Scientist: The target is pyridoxamine 5'-phosphate oxidase from Campylobacterales, possibly just one domain of it, and the binder is an antibody Fv.

Target sequence: MMDLKEIAQFLDDNAPAFLATLGTCGNPRVRPIQSPLLVGDKIYFCTANTKGLFKHIKNYNDIEFCSCAKDGTFLRLRANAVFEPNLEVKKMMFKKYPYLVNLYETPQNPKFEVFYLDHLSARMQFMNGEFKLFKA

Starting binder: VH: EVQLLESGGGLVQPGGSLRLSCAASGFILFDDAMTWVRQAPGKGLEWVSSIDEEGDETYYADSVKGRFTISRDNSKNTLYLQMNSLRAEDTAVYYCAKEQQFGIDDDTTGLWGRGTLVTVSS VL: DIQMTQSPSSLSASVGDRVTITCRASQSIYGDLNWYQQKPGKAPKLLIYARSKLHSGVPSRFSGSGSGTDFTLTISSLQPEDFATYYCQQDFNNYLTFGQGTKLEIK

Here is the predicted structure of the unmutated complex.
């Protein structure tokens, strides 16, 4: 069994992860995402509300991530993405990812959104056939 | 070579219709919001219309709302502008352009077509 | 609608001069401002995006600054190829409005 801290550390070490969403057209859509942030018992990510992934999640919030280490170990996550109007988490995002200043100027930018992973389940798969599981 | 190429301009009488096309080549219109911008002779740039990457959301300047329709067909790598009920003040060079995405600066960044002239005259 | 107002409407300057052009938004657009250069008979070319990010291939004599409602394009040492019309444009919302333009002429 692994814990949430191990998941967050893997995401940090092997950015970007690749986030899959259901497109509004009904097709799968995927893109890189590189803003993991562990706060308490939740892993957060950020995005702009002008991006397609924001619309996808608002319409259907079941998502999956994949992140892969150089040694072939990979992590798959399944969750419900929940957008949260949380200024303190937004400020913590800016501290962790200084490049956000260039994108948004301040955490209060109305385009700037954070979401956390609800009902998280995860599987880490190793090249030797072993695996670790997590279920929230 | 990465480019956008507009076509479909020409001379049309007031009240007439034209359909502009904008073909992308050297890259695929995949995740790109797109826009039409026009410039009347001797005048500045005027934003006309925008469309999101999947074609779900469309936006129009007040001066064209109800008369113009933006659309896209990603399978044909092409953006369109249907212009109805044309007026003399619609006379302009029409450009298609890819909208800016912060954090991406590649050969598609800041990409505009060469424009196509629309003349609305009796 | 967010209105973009440029100043001045036109100016004349000599090669080597420092030139500033300003752009004011009718409401805060944070840092979502682009600058374009347009020469006669040509499509506009992107100079600056996100208020201060220099587009690839644009000479370093161009710079942008500002935030909120007030923005500035600066050319540190004017070159002969810099005479053109310059436009600001906001992309904060989905109604990508332009300023009216500034014509820069060489004395």
């Amino acid at each position: 069994m692994m814990d949430l801290k191990e998941i967050a550390q893997f995401l940090d070490d092997n950015a970007p992860a690749f986030l899959a969403t259901l497109g509004t057209c009904g097709n799968p859509r995927v893109r890189p995402i590189q803003s993991p942030l562990l706060v308490g018992d939740k892993i957060y990510f950020c995005t702009a509300n002008t991006k397609g992934l924001f619309k996808h999640i608002k319409n259907y919030n079941d998502i999956e991530f994949c992140s892969c280490a150089k040694d072939g170990t990979f992590l798959r996550l399944r969750a419900n993405a929940v957008f949260e109007p949380n200024l303190e988490v937004k400020k913590m995002m800016f501290k962790k990812y200084p490049y956000l200043v260039n994108l948004y100027e301040t955490p209060q930018n109305p385009k700037f959104e954070v979401f956390y992973l609800d009902h998280l389940s995860a599987r880490m798969q190793f090249m030797n056939g072993e695996f670790k599981l997590f279920k929230a | 070579e990465v480019q956008l190429l507009e076509s479909g301009g020409g001379l049309v009488q007031p009240g007439g219709s034209l359909r502009l096309s904008c073909a992308a080549s050297g890259f695929i219109l995949f995740d790109d919001a797109m826009t039409w911008v026009r410039q009347a002779p001797g005048k500045g740039l005027e934003w006309v219309s925008s469309i999101d990457e999947e074609g779900d959301e469309t936006y129009y300047a007040d001066s064209v709302k109800g008369r113009f329709t933006i659309s896209r067909d990603n399978s044909k790598n092409t953006l369109y502008l249907q212009m109805n009920s044309l007026r003399a003040e619609d006379t302009a060079v029409y450009y298609c352009a890819k909208e800016q995405q912060f954090g991406i600066d590649d050969d598609t960044t800041g990409l505009w077509g060469r424009g196509t002239l629309v003349t609305v005259s009796s | 609608d967010i209105q973009m107002t440029q100043s001045p409407s036109s100016l004349s300057a000599s090669v080597g001069d420092r030139v500033t052009i300003t752009c004011r938004a009718s409401q805060s657009i944070y840092g979502d401002l682009n600058w374009y250069q347009q020469k006669p008979g040509k499509a506009p070319k992107l100079l600056i995006y996100a208020r201060s990010k220099l587009h690839s291939g644009v000479p370093s004599r161009f710079s942008g600054s500002g935030s909120g409602t007030d923005f500035t394009l600066t050319i540190s040492s004017l070159q002969p190829e810099d005479f053109a019309t310059y436009y600001c444009q906001q992309d904060f919302n989905n109604y990508l409005t332009f300023g009216q333009g500034t014509k820069l002429e060489i004395k």

Where do they meet?

Colleague: On a surface of helices, strands and loops. VH acids face the target's basic R29 and K55, VH F102 rests on L103, and VL loops cover the stretch from E105 to K111. Binder residues carry VH or VL, target residues go unprefixed, and numbering is sequential along each chain. Every structure and binding effect we discuss is computed rather than measured.

Scientist: Does VH E54→D/VL F92→L damage binding?

Colleague: It does; predicted binding suffers, so the starting design remains the parent. There, VH E54 pairs with R29 and K55 and hydrogen-bonds to T24 and H56, while VL F92 lies against P110 and K111. The mutant shortens the acid and removes the ring, but has no reliable pose to show which matters.

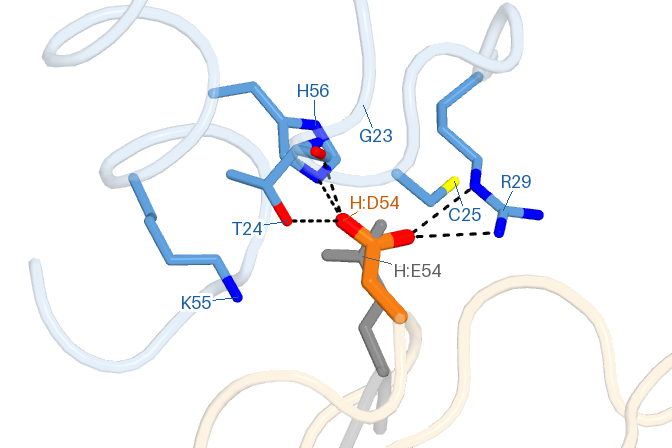
VH E54→D near T24, R29, K55 and H56, with the old side chain gray, the new one orange and target residues blue. Each close-up shows one of several predicted models, with close polar atoms joined by dashes; the text goes by what most predictions agree on, which may be fewer bonds.

Scientist: Is VH F30→M/VH F102→W/VL Y30→L an improvement over the parent?

Colleague: No, it's a large predicted step backward. In the parent, VH F30 grazes R29, VH F102 meets L103, and VL Y30 covers N109 and P110. The replacements are all hydrophobic, so shape may matter, though the mutant's placement is uncertain.

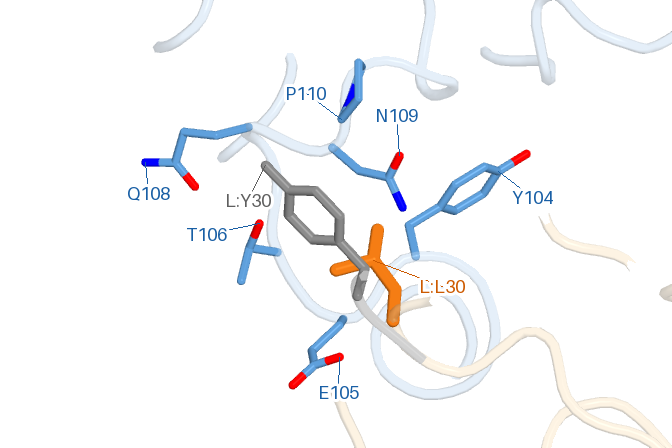
VL Y30→L beside E105, N109 and P110.

Scientist: VH F102→L/VL Y30→K/VL R51→K: good idea or bad idea?

Colleague: Bad idea; predicted binding drops sharply. Lysine keeps the charge that VL R51 offers E105 but lacks its flat, branched tip, and the rings against L103 and P110 disappear. Without a dependable pose, the blame can't be divided.

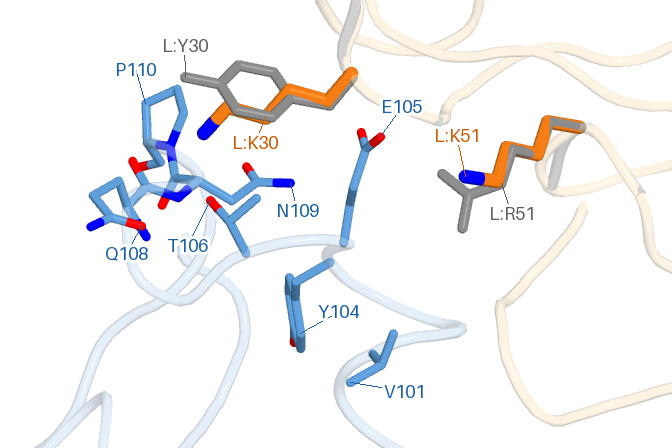
VL Y30→K/VL R51→K laid onto the parent's pose, near E105, N109 and P110.

Scientist: If VL R51→K/VL F92→I were built, would it beat the parent?

Colleague: Probably not; it's expected to fall far short. Lysine may fit E105 less well than arginine, and branched isoleucine may cover P110 and K111 less well than a flat ring. Both are inferences, since no clear arrangement emerges for the mutant.

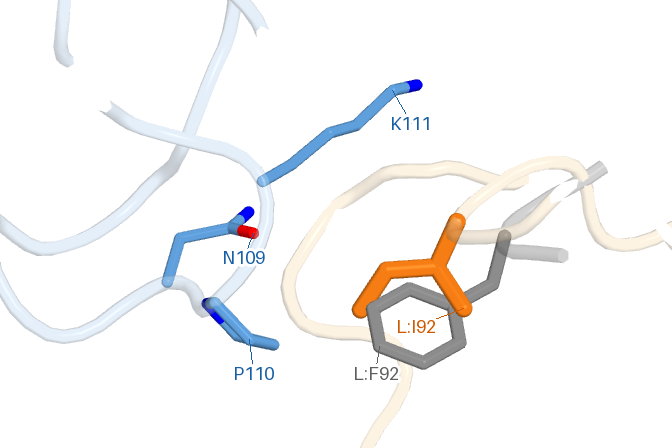
VL F92→I beside N109, P110 and K111.

Scientist: Is complex formation favored or disfavored by VH F30→W/VL Y30→H/VL F92→Q?

Colleague: Strongly disfavored, in the prediction. The side chain near R29 grows, and both VL aromatics around P110 give way to smaller, more polar groups. Proline packs well against aromatic faces, so that could be costly, but the new contacts are unresolved.

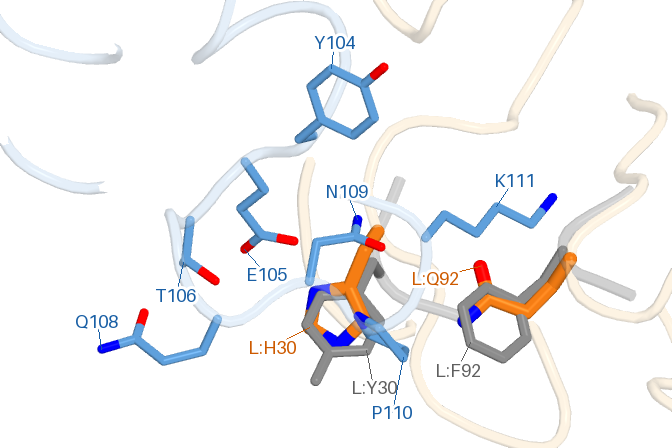
VL Y30→H/VL F92→Q around N109, P110 and K111.

Scientist: Which way does VL G31→A/VL K53→F shift affinity?

Colleague: Upward; predicted affinity rises, and this becomes the parent. VL K53 only brushes N102, whereas phenylalanine settles against N102 and L103, plausibly giving that leucine a better nonpolar partner. VL A31 makes only glancing contact, though it may stiffen its loop, so neither substitution gets sole credit. VL Y30 also reaches T106, and VL R51 trades its packing against E105 for a hydrogen bond to the N102 backbone.

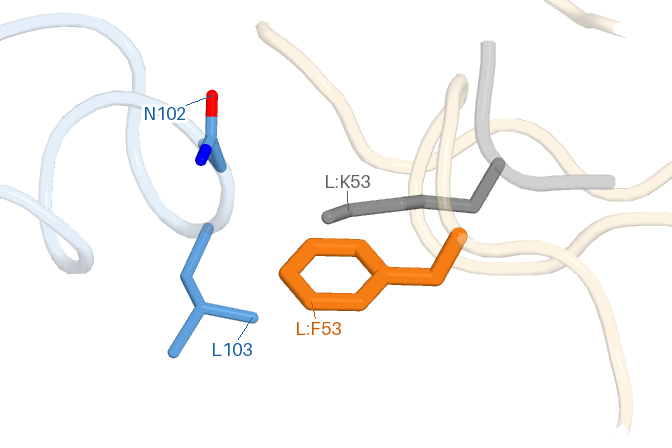
VL K53→F beside N102 and L103.

Scientist: Does VH E54→D/VH F102→L damage the new parent's binding?

Colleague: It doesn't; modelled binding improves, and both substitutions carry forward. In this parent, VH E54 pairs with R29 but not K55. Aspartate bridges both and lies against C25, keeping hydrogen bonds to T24 and H56, though not the one to the T24 backbone. Nearby, VH E53 gains a salt bridge and a backbone hydrogen bond to R29, and VH E57 meets K55. VH L102 gives up the ring's contacts with K51, L103 and Y104, so a better-seated acidic loop may outweigh that loss. The same aspartate appears earlier in a losing mutant, suggesting that context matters.

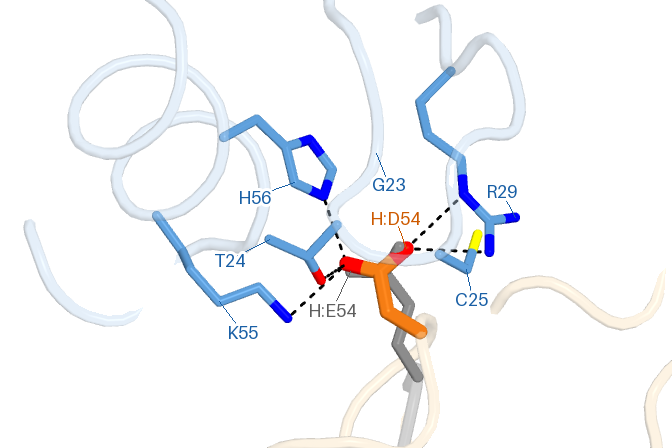
VH E54→D among T24, C25, R29, K55 and H56.

Scientist: Is VH D54→Y/VL R51→T an improvement?

Colleague: No, it's a major step backward in predicted binding. Bulky, neutral tyrosine can't form salt bridges with R29 and K55, nor can threonine with E105. Losing charge pairing on both chains is a likely cause, though the mutant can't be placed reliably.

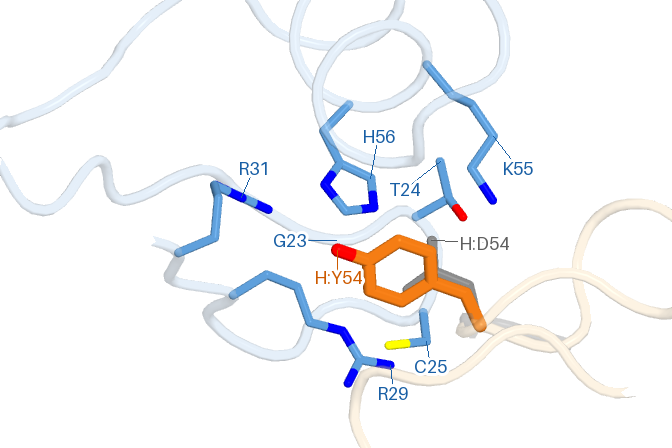
VH D54→Y laid onto the parent's pose, near T24, R29, K55 and H56.

Scientist: How about VH L29→M/VH E57→S/VH D107→S, good idea or bad?

Colleague: Good idea; computed affinity rises, making this the parent. VH E57 merely leans on K55, while the small serine hydrogen-bonds to it. VH position 29 has no lasting target contact either way. The salt bridges from VH D107 to K51 and VH E53 to R29 vanish, so apparently some charge pairs are dispensable. The contacts only partly explain the gain.

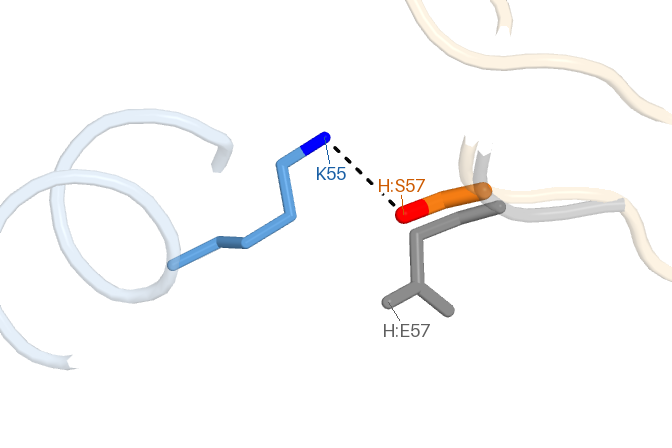
VH E57→S beside K55.

Scientist: Would VL Y30→T/VL F53→P/VL D91→G, once built, beat that parent?

Colleague: Probably not; it's predicted to fall far short. VL T30 keeps E105 but loses the tyrosine's reach to N109 and P110, and VL P53 lets go of N102. VL position 91 skims K111 before and after. Lost ring packing is the simplest reading, although proline and glycine could also alter the loops.

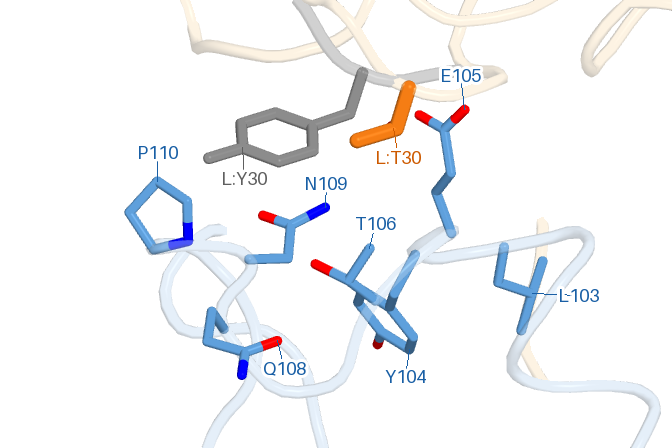
VL Y30→T near E105, N109 and P110.

Scientist: Does VH I28→F/VH S57→E/VL A31→N favor or disfavor the complex?

Colleague: It's predicted to disfavor it. Restoring VH E57 exchanges the hydrogen bond to K55 for simple packing, consistent with serine suiting that spot. VL N31 bonds to the N102 backbone, but the backbone hydrogen bonds from VL A31 to E105 and VL F92 to K111 go. VH position 28 stays clear of the target, and new packing of VH D105 against L103 evidently doesn't compensate.

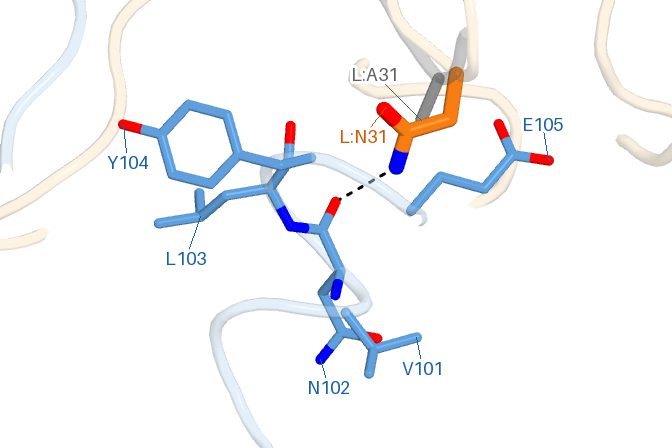
VL A31→N beside N102, L103 and E105.

Scientist: Predict how VH D31→E/VL Y30→L shifts affinity.

Colleague: Downward; expected affinity drops steeply. VH E31 keeps its charge yet loses the salt bridge to R29, suggesting that length matters there. VL L30 holds N109 but not E105 or P110, which the broader tyrosine spans. Either loss could dominate.

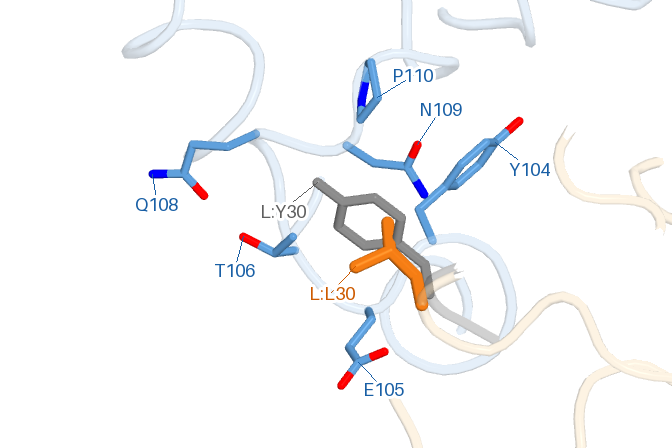
VL Y30→L near E105, N109 and P110.

Scientist: Does VH D31→Q/VH D52→G/VL F92→Y harm binding?

Colleague: It does; modelled binding suffers. Removing those acids removes their salt bridges, to R29 and K55 respectively, and VH D54 loses its pairing with K55 too. VL Y92 retains K111 but slips off P110. Weaker charge complementarity probably contributes.

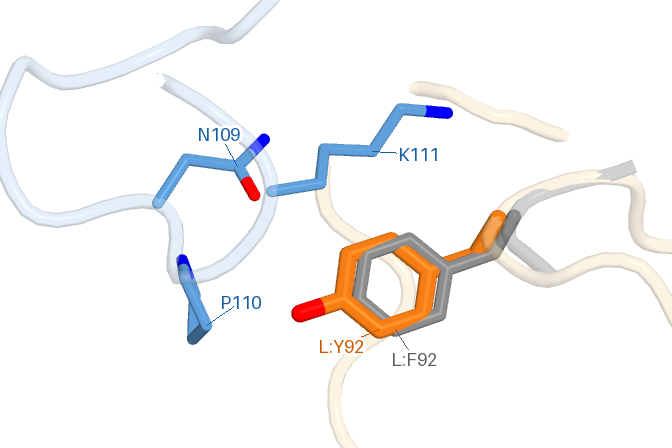
VL F92→Y beside N109, P110 and K111.

Scientist: Does VH E53→D/VL Y30→F/VL F92→L improve on the parent?

Colleague: No, it's a predicted step backward. VL F30 preserves the tyrosine's packing and adds Q108, but VL L92 keeps only P110, losing K111. VH D53 forms a salt bridge with R29 in place of packing and a backbone hydrogen bond. Contacts around T24 rearrange and VL D32 bonds to N109, while VH D54 loses its K55 bridge and H56 packing. The losses apparently outweigh the gains.

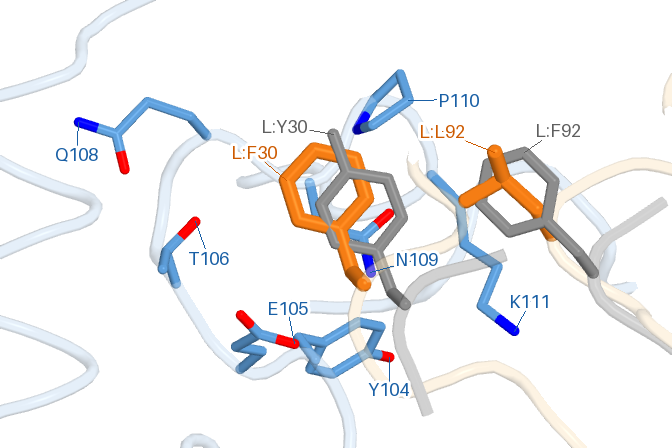
VL Y30→F/VL F92→L around Q108, N109, P110 and K111.

Scientist: VH F30→W/VL F92→L: good idea or bad?

Colleague: Bad idea; computed binding drops. VH W30 keeps the backbone hydrogen bond to R29, which needs no particular side chain. VL L92 only skims P110 and K111, where phenylalanine sits snugly. VL N94 picks up T50, but VH D54 loses its packing against H56. The missing ring is a plausible cause, though it's never changed alone.

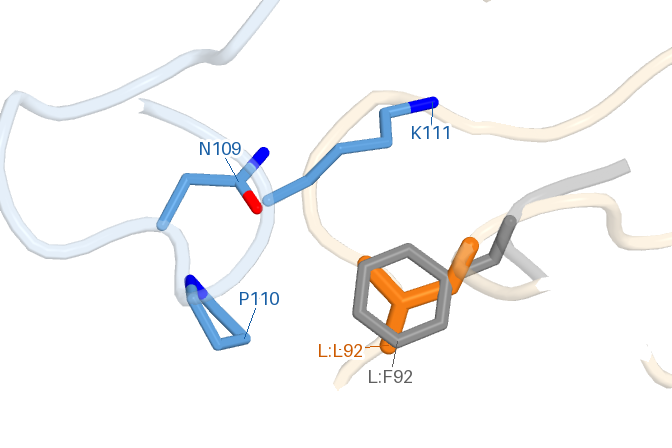
VL F92→L beside N109, P110 and K111.

Scientist: Which design comes out best overall?

Colleague: The one carrying VH L29→M/VH E54→D/VH E57→S/VH F102→L/VH D107→S/VL G31→A/VL K53→F. It's predicted to bind far better than the starting design, with a confidently modelled interface.

Final sequence: VH: EVQLLESGGGLVQPGGSLRLSCAASGFIMFDDAMTWVRQAPGKGLEWVSSIDEDGDSTYYADSVKGRFTISRDNSKNTLYLQMNSLRAEDTAVYYCAKEQQLGIDDSTTGLWGRGTLVTVSS VL: DIQMTQSPSSLSASVGDRVTITCRASQSIYADLNWYQQKPGKAPKLLIYARSFLHSGVPSRFSGSGSGTDFTLTISSLQPEDFATYYCQQDFNNYLTFGQGTKLEIK

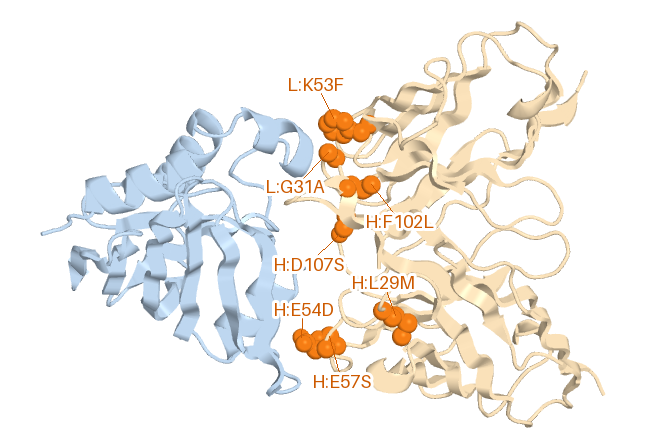
The whole final complex, with the target pale blue, the binder pale orange and side chains that differ from the start as orange spheres.

Scientist: So what does this target want from a binder?

Colleague: Around R29 and K55, the predictions favor short acids at VH 31, 52, 54 and 56, with a small hydrogen-bonding residue at VH 57. Around P110 they favor aromatic rings, tyrosine at VL 30 and phenylalanine at VL 92, plus phenylalanine at VL 53 against N102. VL R51 and VL D32 supply opposite charges for E105 and K111. VH I104 against P16 and P32, and VH D105 bonded to Q34 and Y99, also support the interface, though neither is varied.

Because the substitutions come in groups, each preference is an inference. Still, the predictions argue against replacing those VL rings with aliphatic or small polar side chains, lengthening VH D31, neutralizing VH 31, 52 or 54, or giving up arginine at VL 51.